Mutating a minibinder against a family 2 glycosyltransferase

The binder covers a surface formed by a short helix, a neighbouring strand and nearby loops on a family 2 glycosyltransferase from Oscillatoriales. Aromatic and aliphatic side chains mingle there with polar groups.

Target sequence: MPQISIIIPAYNADKTIKETIDSVINQTFKDFEIIIINDGSTDRTLDIISSINDPRIQVFSYPNSGASVSRNRGFSKASAQYIAFLDADDLWTSDKLELQYAALEADPEASVAYSWTNYIDQYGEFLYPGFHQSYQGDVYSILLVKNFLENGSNPLITRHALSAIGGFDESLKGGQDWDLYLRLAAQYKFVCISQAQILYRISEHSISSNIERQ

Starting binder: DLEEELIEILKDIKEEDKEDYKEQKEEYEKNGFDFDKYNPGYDDYFDEDSNPFDNLSDDIKKEALKHLSK

Folding the sequences together gives this model.
């Protein structure tokens, strides 16, 4: 049984999905499963996923239902005690899982480990760092003001905590990861790994993802 | 009393965030990055008159007060 289940919701991601999956395959931490939820892709996304030859990958295809539904479907397939989500256009640095896993193993009172984010362009080139905040413990009041995790590809979460809050709220049109983090923080403590481990991809058409969040 | 306590806690957090934002923006601009291009709306977030508590939905206010009361 793997120690980490990594859930990748994928919808029309044929430009980025290979690189995203490779960033997981190349992690220094090896004891994981990858659960890819193909959310009704109409481009070459599924073909690309199917061409990747790694026995840790499981792929499930559904009619398009949105990212939160896909993430919850992935969670229902997950077998590990730690859960991570990774968007199909983001990357992890090579030691992301190793350091987040070690942090949760070392602190039995923490249920969420998170790291810093840097931002990259459509070609994977560095743009600028994120805010690099190091809040720990009871972070609920801070999350009421700012989403310092910045994105949905960031945390490693205990299965227990994620189950207890019921996963993603599928009724939300935006702020799905911020809502999840708020609900986690209402009951569970966070630990920070103070180095950049998430590379968040920005297209020229995307607005900085935090501007409309509450 | 709990509501007033929560309001003050959130104001303190926003003020600390404002100081961190200024430092980060200076660092980005020193390195030639156009901070505002990649972070639209952050100036509105740090508007002096905005109160973080007033921006919360009623459901979130209720949960936040419950959390503070333990």
């Amino acid at each position: 049984m793997p120690q980490i289940s990594i859930i990748i919701p994928a919808y029309n991601a044929d430009k980025t999905i290979k690189e995203t999956i490779d960033s997981v395959i190349n992690q220094t931490f090896k004891d994981f499963e990858i659960i890819i939820i193909n959310d009704g892709s109409t481009d070459r996304t599924l073909d690309i996923i199917s061409s990747i030859n790694d026995p840790r990958i499981q792929v499930f295809s559904y009619p398009n239902s949105g990212a939160s539904v896909s993430r919850n479907r992935g969670f229902s397939k997950a077998s590990a005690q730690y859960i991570a989500f990774l968007d199909a256009d983001d990357l992890w640095t090579s030691d992301k899982l190793e350091l987040q896993y070690a942090a949760l193993e070392a602190d039995p009172e923490a249920s969420v480990a998170y790291s810093w984010t840097n931002y990259i362009d459509q070609y994977g080139e560095f743009l600028y760092p994120g805010f690099h905040q190091s809040y720990q413990g009871d972070v609920y009041s801070i999350l009421l003001v700012k989403n310092f995790l910045e994105n949905g590809s960031n945390p490693l979460i205990t299965r227990h905590a994620l189950s207890a809050i019921g996963g993603f709220d599928e009724s939300l049109k935006g702020g799905q990861d911020w809502d999840l983090y708020l609900r986690l923080a209402a009951q569970y403590k966070f630990v920070c790994i103070s180095q950049a481990q998430i590379l968040y991809r920005i297209s020229e058409h995307s607005i900085s993802s935090n501007i409309e969040r509450q | 009393d709990l509501e007033e306590e929560l309001i003050e806690i959130l104001k303190d957090i926003k003020e600390e965030d404002k100081e961190d934002y200024k430092e980060q923006k200076e660092e980005y601009e020193k390195n030639g990055f156009d901070f505002d291009k990649y972070n639209p709306g952050y100036d509105d977030y740090f508007d002096e008159d905005s109160n973080p508590f007033d921006n919360l939905s009623d459901d979130i206010k209720k949960e936040a007060l419950k959390h503070l009361s333990k």

All structures are computed, as is every verdict on whether binding rises, falls or holds steady. Residues numbered up to 70 are the binder's, and higher numbers are the target's. Each variant is compared with the parent sequence, the best design so far, and its mutations are kept only if it improves on that parent.

What happens with L56P, at a loop leucine that rests on the target's Leu144? The variant is predicted to bind far more weakly. No reliable bound arrangement emerges, so new contacts cannot be read, but proline may distort the loop.

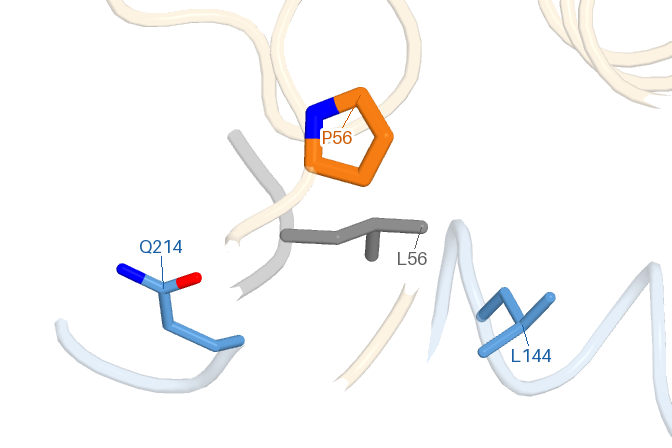
L56P, laid onto the earlier design's pose, with the old side chain gray, the new one orange and target residues Leu144 and Gln214 blue. Each close-up shows one of several predicted models, with close polar atoms joined by dashes; the text counts only contacts that most of the models share.

How does Y38T fare, replacing a loop tyrosine that lies against Leu127 and Tyr128? Predicted binding is reduced. Threonine only grazes Ser208, and the binder's Gln24 and Tyr45 lose hydrogen bonds to the target backbone. The small side chain probably cannot cover the strand as the ring does.

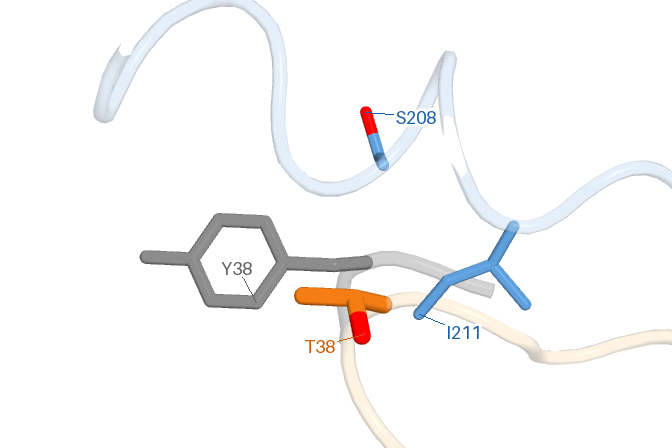
Y38T near target Ser208 and Ile211, with the old binder laid onto the new pose.

What about F33I, where a loop phenylalanine contacts Phe126 and Leu127? The modelled interaction gets stronger, and this variant becomes the parent sequence. Isoleucine settles against Tyr128, perhaps fitting the strand better, although the binder's Asp17 loses its salt bridge to Lys146.

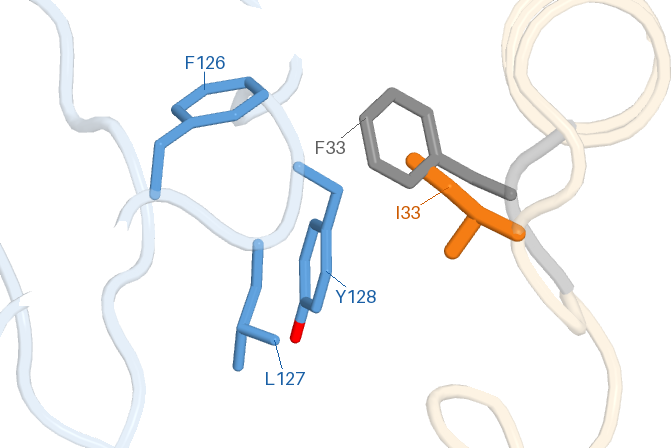
F33I with target Phe126, Leu127 and Tyr128.

What do I9Y, I13Y, K14M and D17W do together in the first helix? Ile9 brushes Ser141, Ile13 sits on Ser141, Ile142 and Val145, Lys14 meets Val145, and Asp17 meets Lys146. The set is expected to reduce affinity sharply. Tyr9 has no steady contact, Tyr13 loses Val145, Met14 keeps it, and Trp17 touches Val145 and Lys146. The binder shifts, possibly from added bulk, though no single mutation can be blamed.

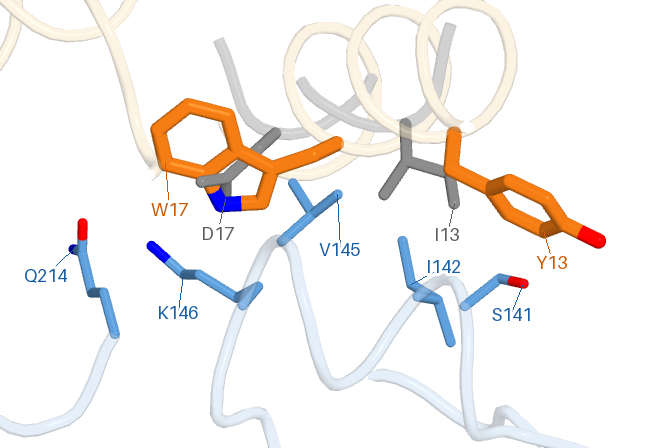
I13Y and D17W with target Ser141, Ile142, Val145 and Lys146.

Does L65I matter, at a third-helix position with no lasting target contact? Predicted binding is essentially unchanged. Isoleucine also stays off the target, which probably explains why this conservative swap is tolerated.

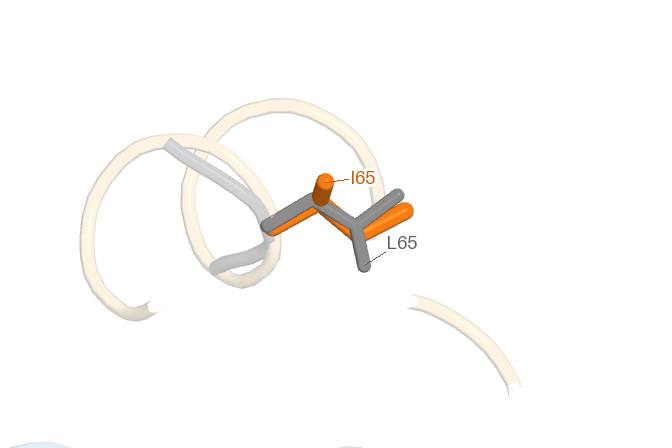
L65I, with no target residue close enough to be drawn.

How do Y42V and H67Y combine? Tyr42, in the second helix, skims Ile211. His67, in the third, lies against Tyr140 and Ala186 and hydrogen-bonds to Asp138 and the Ala186 backbone. The modelled interaction gets much weaker. Val42 has no steady contact, Tyr67 keeps the Asp138 bond but not the backbone one, and the binder shifts. These local changes do not readily explain so large a drop.

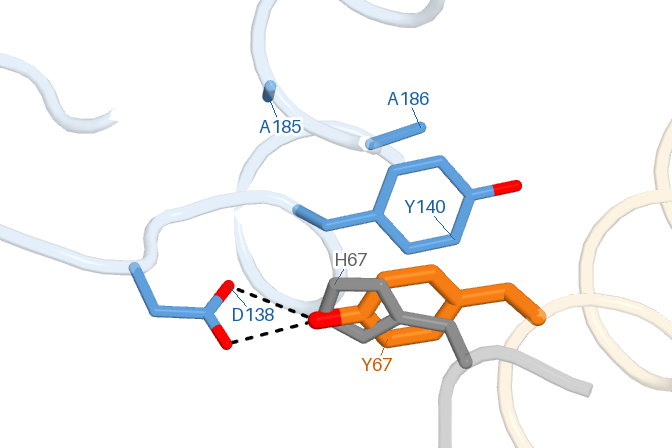
H67Y with target Asp138, Tyr140 and Ala186.

What follows from I13V, which trims the side chain resting on Ser141, Ile142 and Val145? This variant is predicted to bind more weakly. Valine keeps Ile142 and Val145 but loses Ser141, and the binder's Glu16 loses a hydrogen bond to Tyr135. In these surroundings, the shorter side chain may fill the site less well.

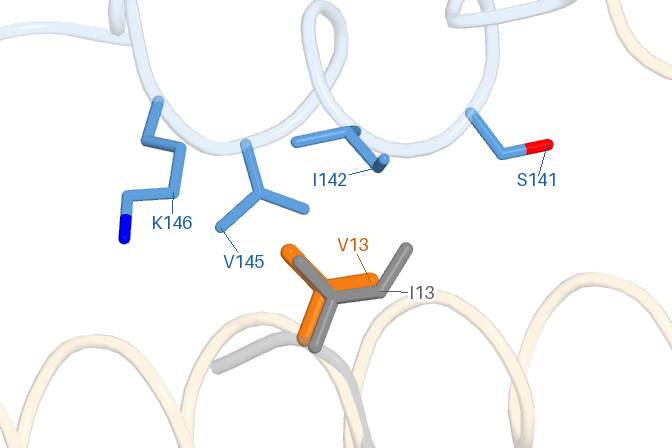
I13V with target Ser141, Ile142 and Val145.

What if H67Y is paired with K30E? His67 bonds to Asp138 and Ala186, while Lys30 in the first helix stays clear of the target. Predicted binding is about the same. Glu30 remains uninvolved, and Tyr67 keeps the Asp138 bond and rests on Tyr140 and Ala186, suggesting that tyrosine can stand in for histidine.

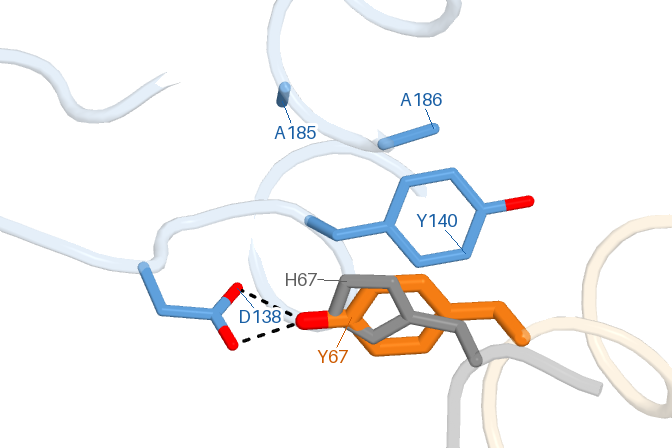
H67Y beside target Asp138, Tyr140 and Ala186.

And if the same replacement of His67, H67Y, comes with D17L, at an aspartate lying against Lys146? The pair is expected to enhance affinity, and both mutations enter the parent sequence. Leu17 spans Phe131, Val145 and Lys146, Tyr67 sits as before, and the binder's Asp20 and Tyr21 gain hydrogen bonds to Tyr135 and Lys146, respectively. Leucine plausibly suits this largely nonpolar patch, though neither mutation is tested alone.

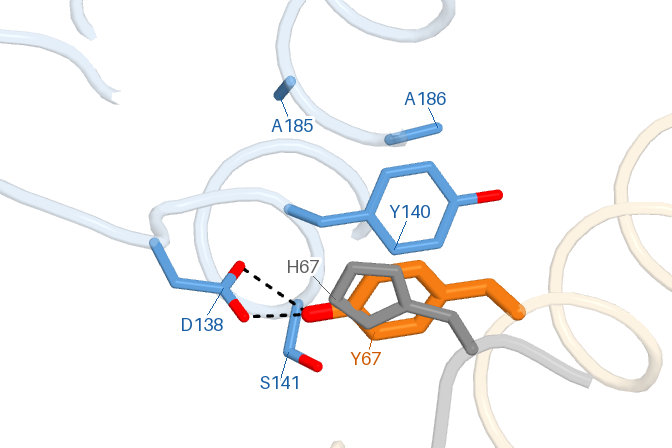
H67Y with target Asp138, Tyr140, Ser141 and Ala186.

What does L56K do, now that Leu56 contacts both Leu144 and Trp178? Predicted binding is greatly reduced. Lysine keeps both neighbours and adds a hydrogen bond to the Leu144 backbone, but the binder's Ile13, Leu17 and Gln24 lose contacts. Placing a charge among hydrophobic groups may cost more than the bond returns.

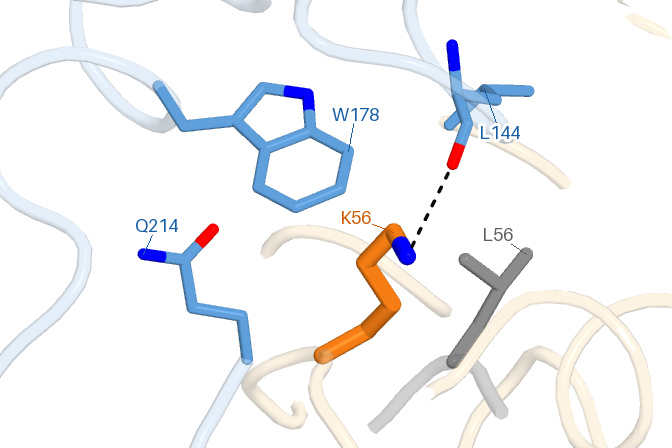
L56K with target Leu144, Trp178 and Gln214.

Does N39V make a difference, at a loop asparagine that just reaches Ile211? The modelled interaction holds steady. Valine makes no lasting target contact, so the asparagine's light touch probably contributes little.

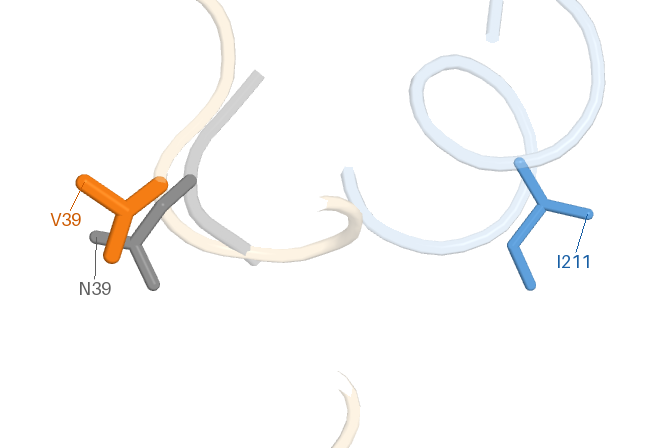
N39V with target Ile211.

How about L10K with K37L? Leu10 in the first helix leans on Leu144 and Val145, and loop residue Lys37 grazes Ile207. The variant is predicted to bind much more weakly. Neither new side chain holds a target contact, and the binder's Ile60 leaves Trp178. Lost hydrophobic packing at position 10 is a plausible cause, but the mutations are not separated.

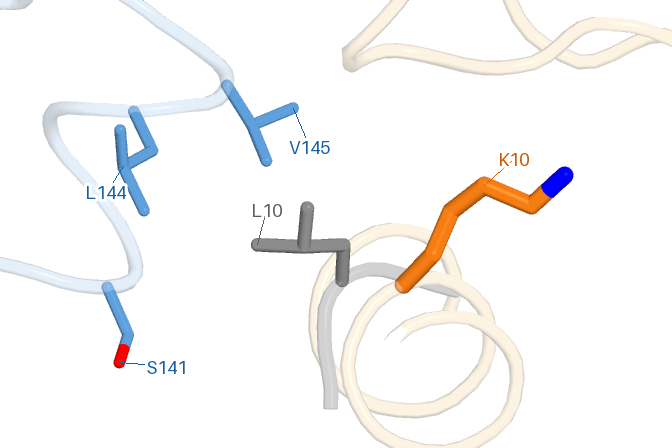
L10K with target Ser141, Leu144 and Val145.

What comes of combining I13V, E16L, N39V and Y42V? Ile13 covers Ser141, Ile142 and Val145, Glu16 has no steady partner, and Asn39 and Tyr42 skim Ile211. Predicted binding is improved, and all four join the parent sequence. Val13 keeps the isoleucine's partners, Leu16 gains Ile142, and Val39 and Val42 stay off the target. Leu16 may complement the smaller Val13, but its effect is not isolated. Since I13V and Y42V both appear in earlier losing variants, context seems to matter.

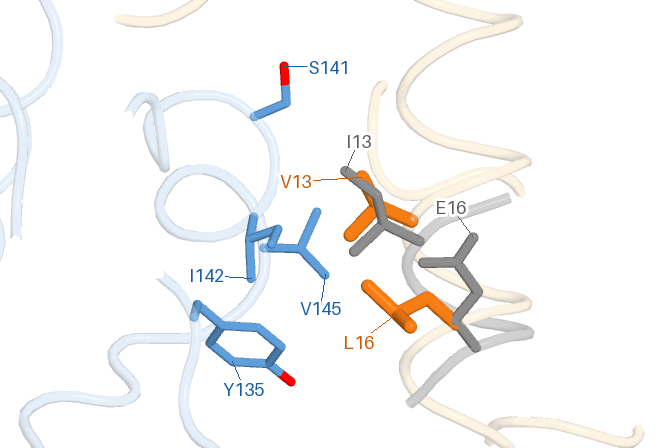
I13V and E16L with target Tyr135, Ser141, Ile142 and Val145.

How do L10F and D20N fare? Leu10 now touches Leu144, while Asp20 lies against Phe131 and Gln133 and hydrogen-bonds to Tyr135. They are expected to reduce affinity substantially. Yet Phe10 adds Val145, and Asn20 keeps the old contacts and adds a bond to Gln133. The contacts do not explain the loss.

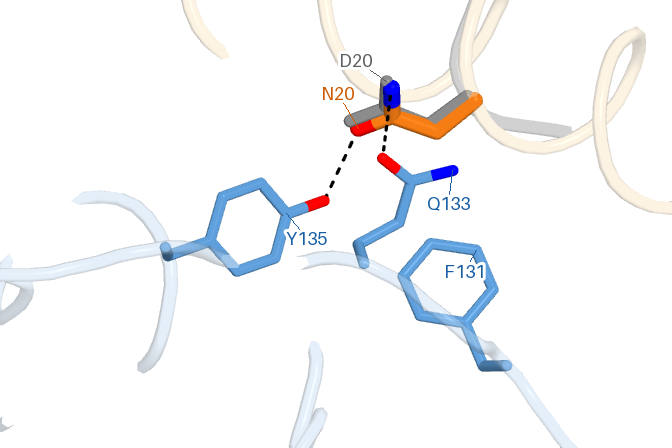
D20N with target Phe131, Gln133 and Tyr135.

What happens when Y21M and Y28M replace two first-helix tyrosines? Tyr21 rests on Phe131 and bonds to Lys146, and Tyr28 rests on Tyr128 and Pro129 and bonds to the Pro129 backbone. The modelled interaction gets weaker. Met21 keeps only Phe131, while Met28 retains its packing. Methionine lacks a hydroxyl, so the missing hydrogen bonds may be responsible.

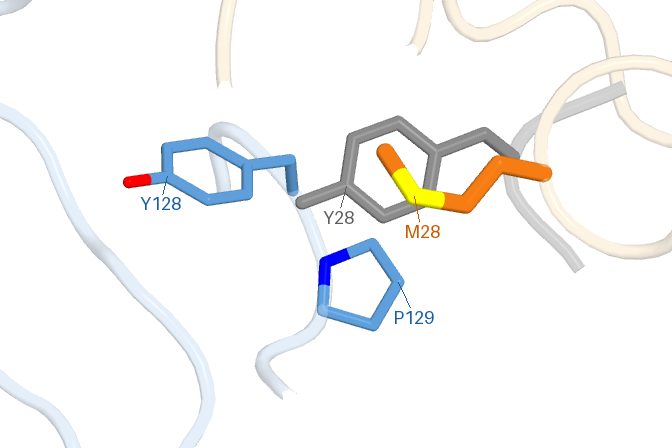
Y28M with target Tyr128 and Pro129.

What is the joint effect of Y21F, Q24L, L56F and Y67I? Tyr21, Gln24 and Tyr67 hydrogen-bond to Lys146, the Gly130 backbone and Asp138, respectively, and Leu56 now only brushes Leu144. Predicted binding falls steeply. Phe21 still meets Phe131 and Lys146, Leu24 makes only glancing contact, Phe56 rests on Leu144, and Ile67 keeps just Tyr140. Those hydrogen bonds all disappear, a likely cost that cannot be pinned on one mutation.

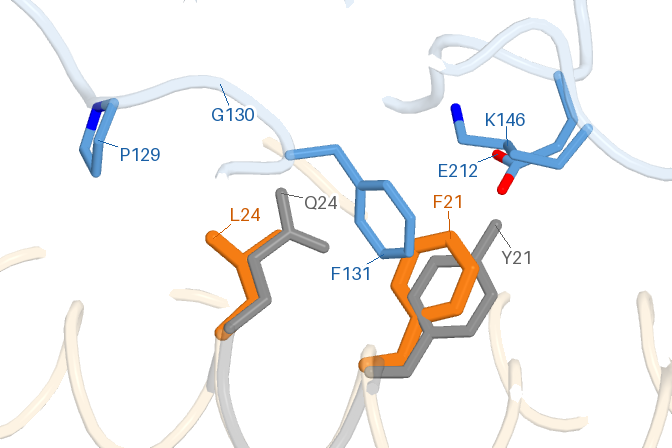
Y21F and Q24L with target Pro129, Gly130, Phe131 and Lys146.

What does Y21D do to the position that contacts Phe131 and bonds to Lys146? The variant is predicted to bind far more weakly. Aspartate forms a salt bridge with Lys146, but the binder shifts, and its residues 17, 20 and 21 all leave Phe131. A charge pair apparently cannot replace the ring's packing.

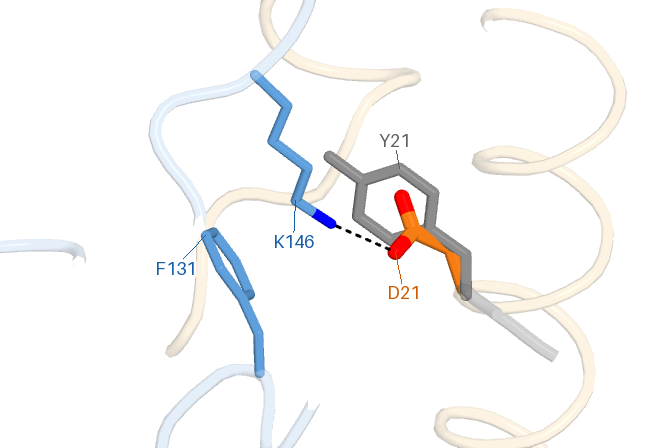
Y21D with target Phe131 and Lys146.

And I33L, at the isoleucine now touching Phe126 and Tyr128? Predicted binding hardly changes, so Ile33 stays. Leucine keeps only Tyr128, which suggests that either aliphatic side chain serves here.

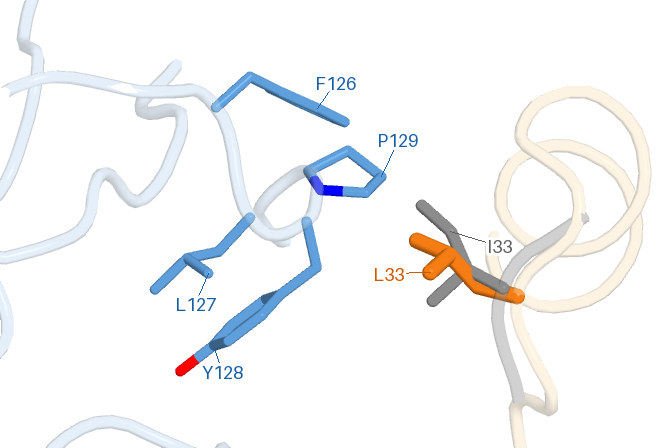
I33L with target Phe126, Leu127, Tyr128 and Pro129.

The best design overall carries I13V, E16L, D17L, F33I, N39V, Y42V and H67Y, and is predicted to bind far more tightly than the start, with a confidently modelled interface.

Final binder: DLEEELIEILKDVKELLKEDYKEQKEEYEKNGIDFDKYVPGVDDYFDEDSNPFDNLSDDIKKEALKYLSK

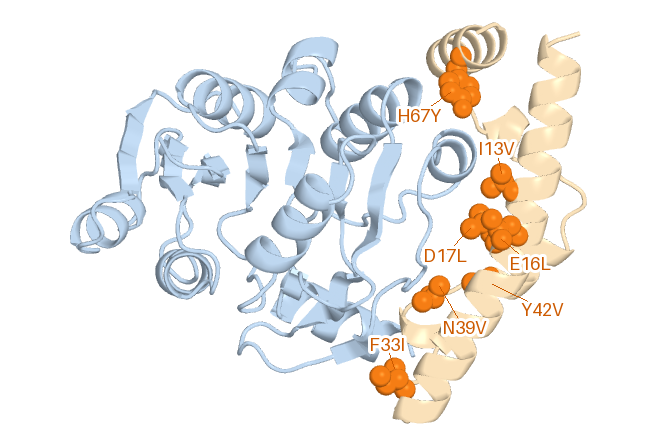
The whole final complex, with the target pale blue, the binder pale orange and side chains that differ from the start as orange spheres.

For this target, the predictions favor aliphatic side chains at binder positions 10, 13, 16 and 17, covering the target's Ile142, Leu144, Val145 and Phe131, though that support comes largely from combined mutations. They favor tyrosine at 21, for packing on Phe131 while bonding to Lys146. Along the target strand, the preferred residues are Tyr28, Tyr38 and isoleucine or leucine at 33. The best design also keeps polar partners: Asp20 for Tyr135, Gln24 for the Gly130 backbone and Tyr67 for Asp138, where histidine appears to serve too.

The predictions argue against proline or lysine in place of Leu56, aspartate at 21 and threonine at 38. Less directly, they discourage lysine at 10, several bulky additions to the first helix, and trading hydrogen-bonding side chains for purely nonpolar ones at 21, 24, 28 and 67.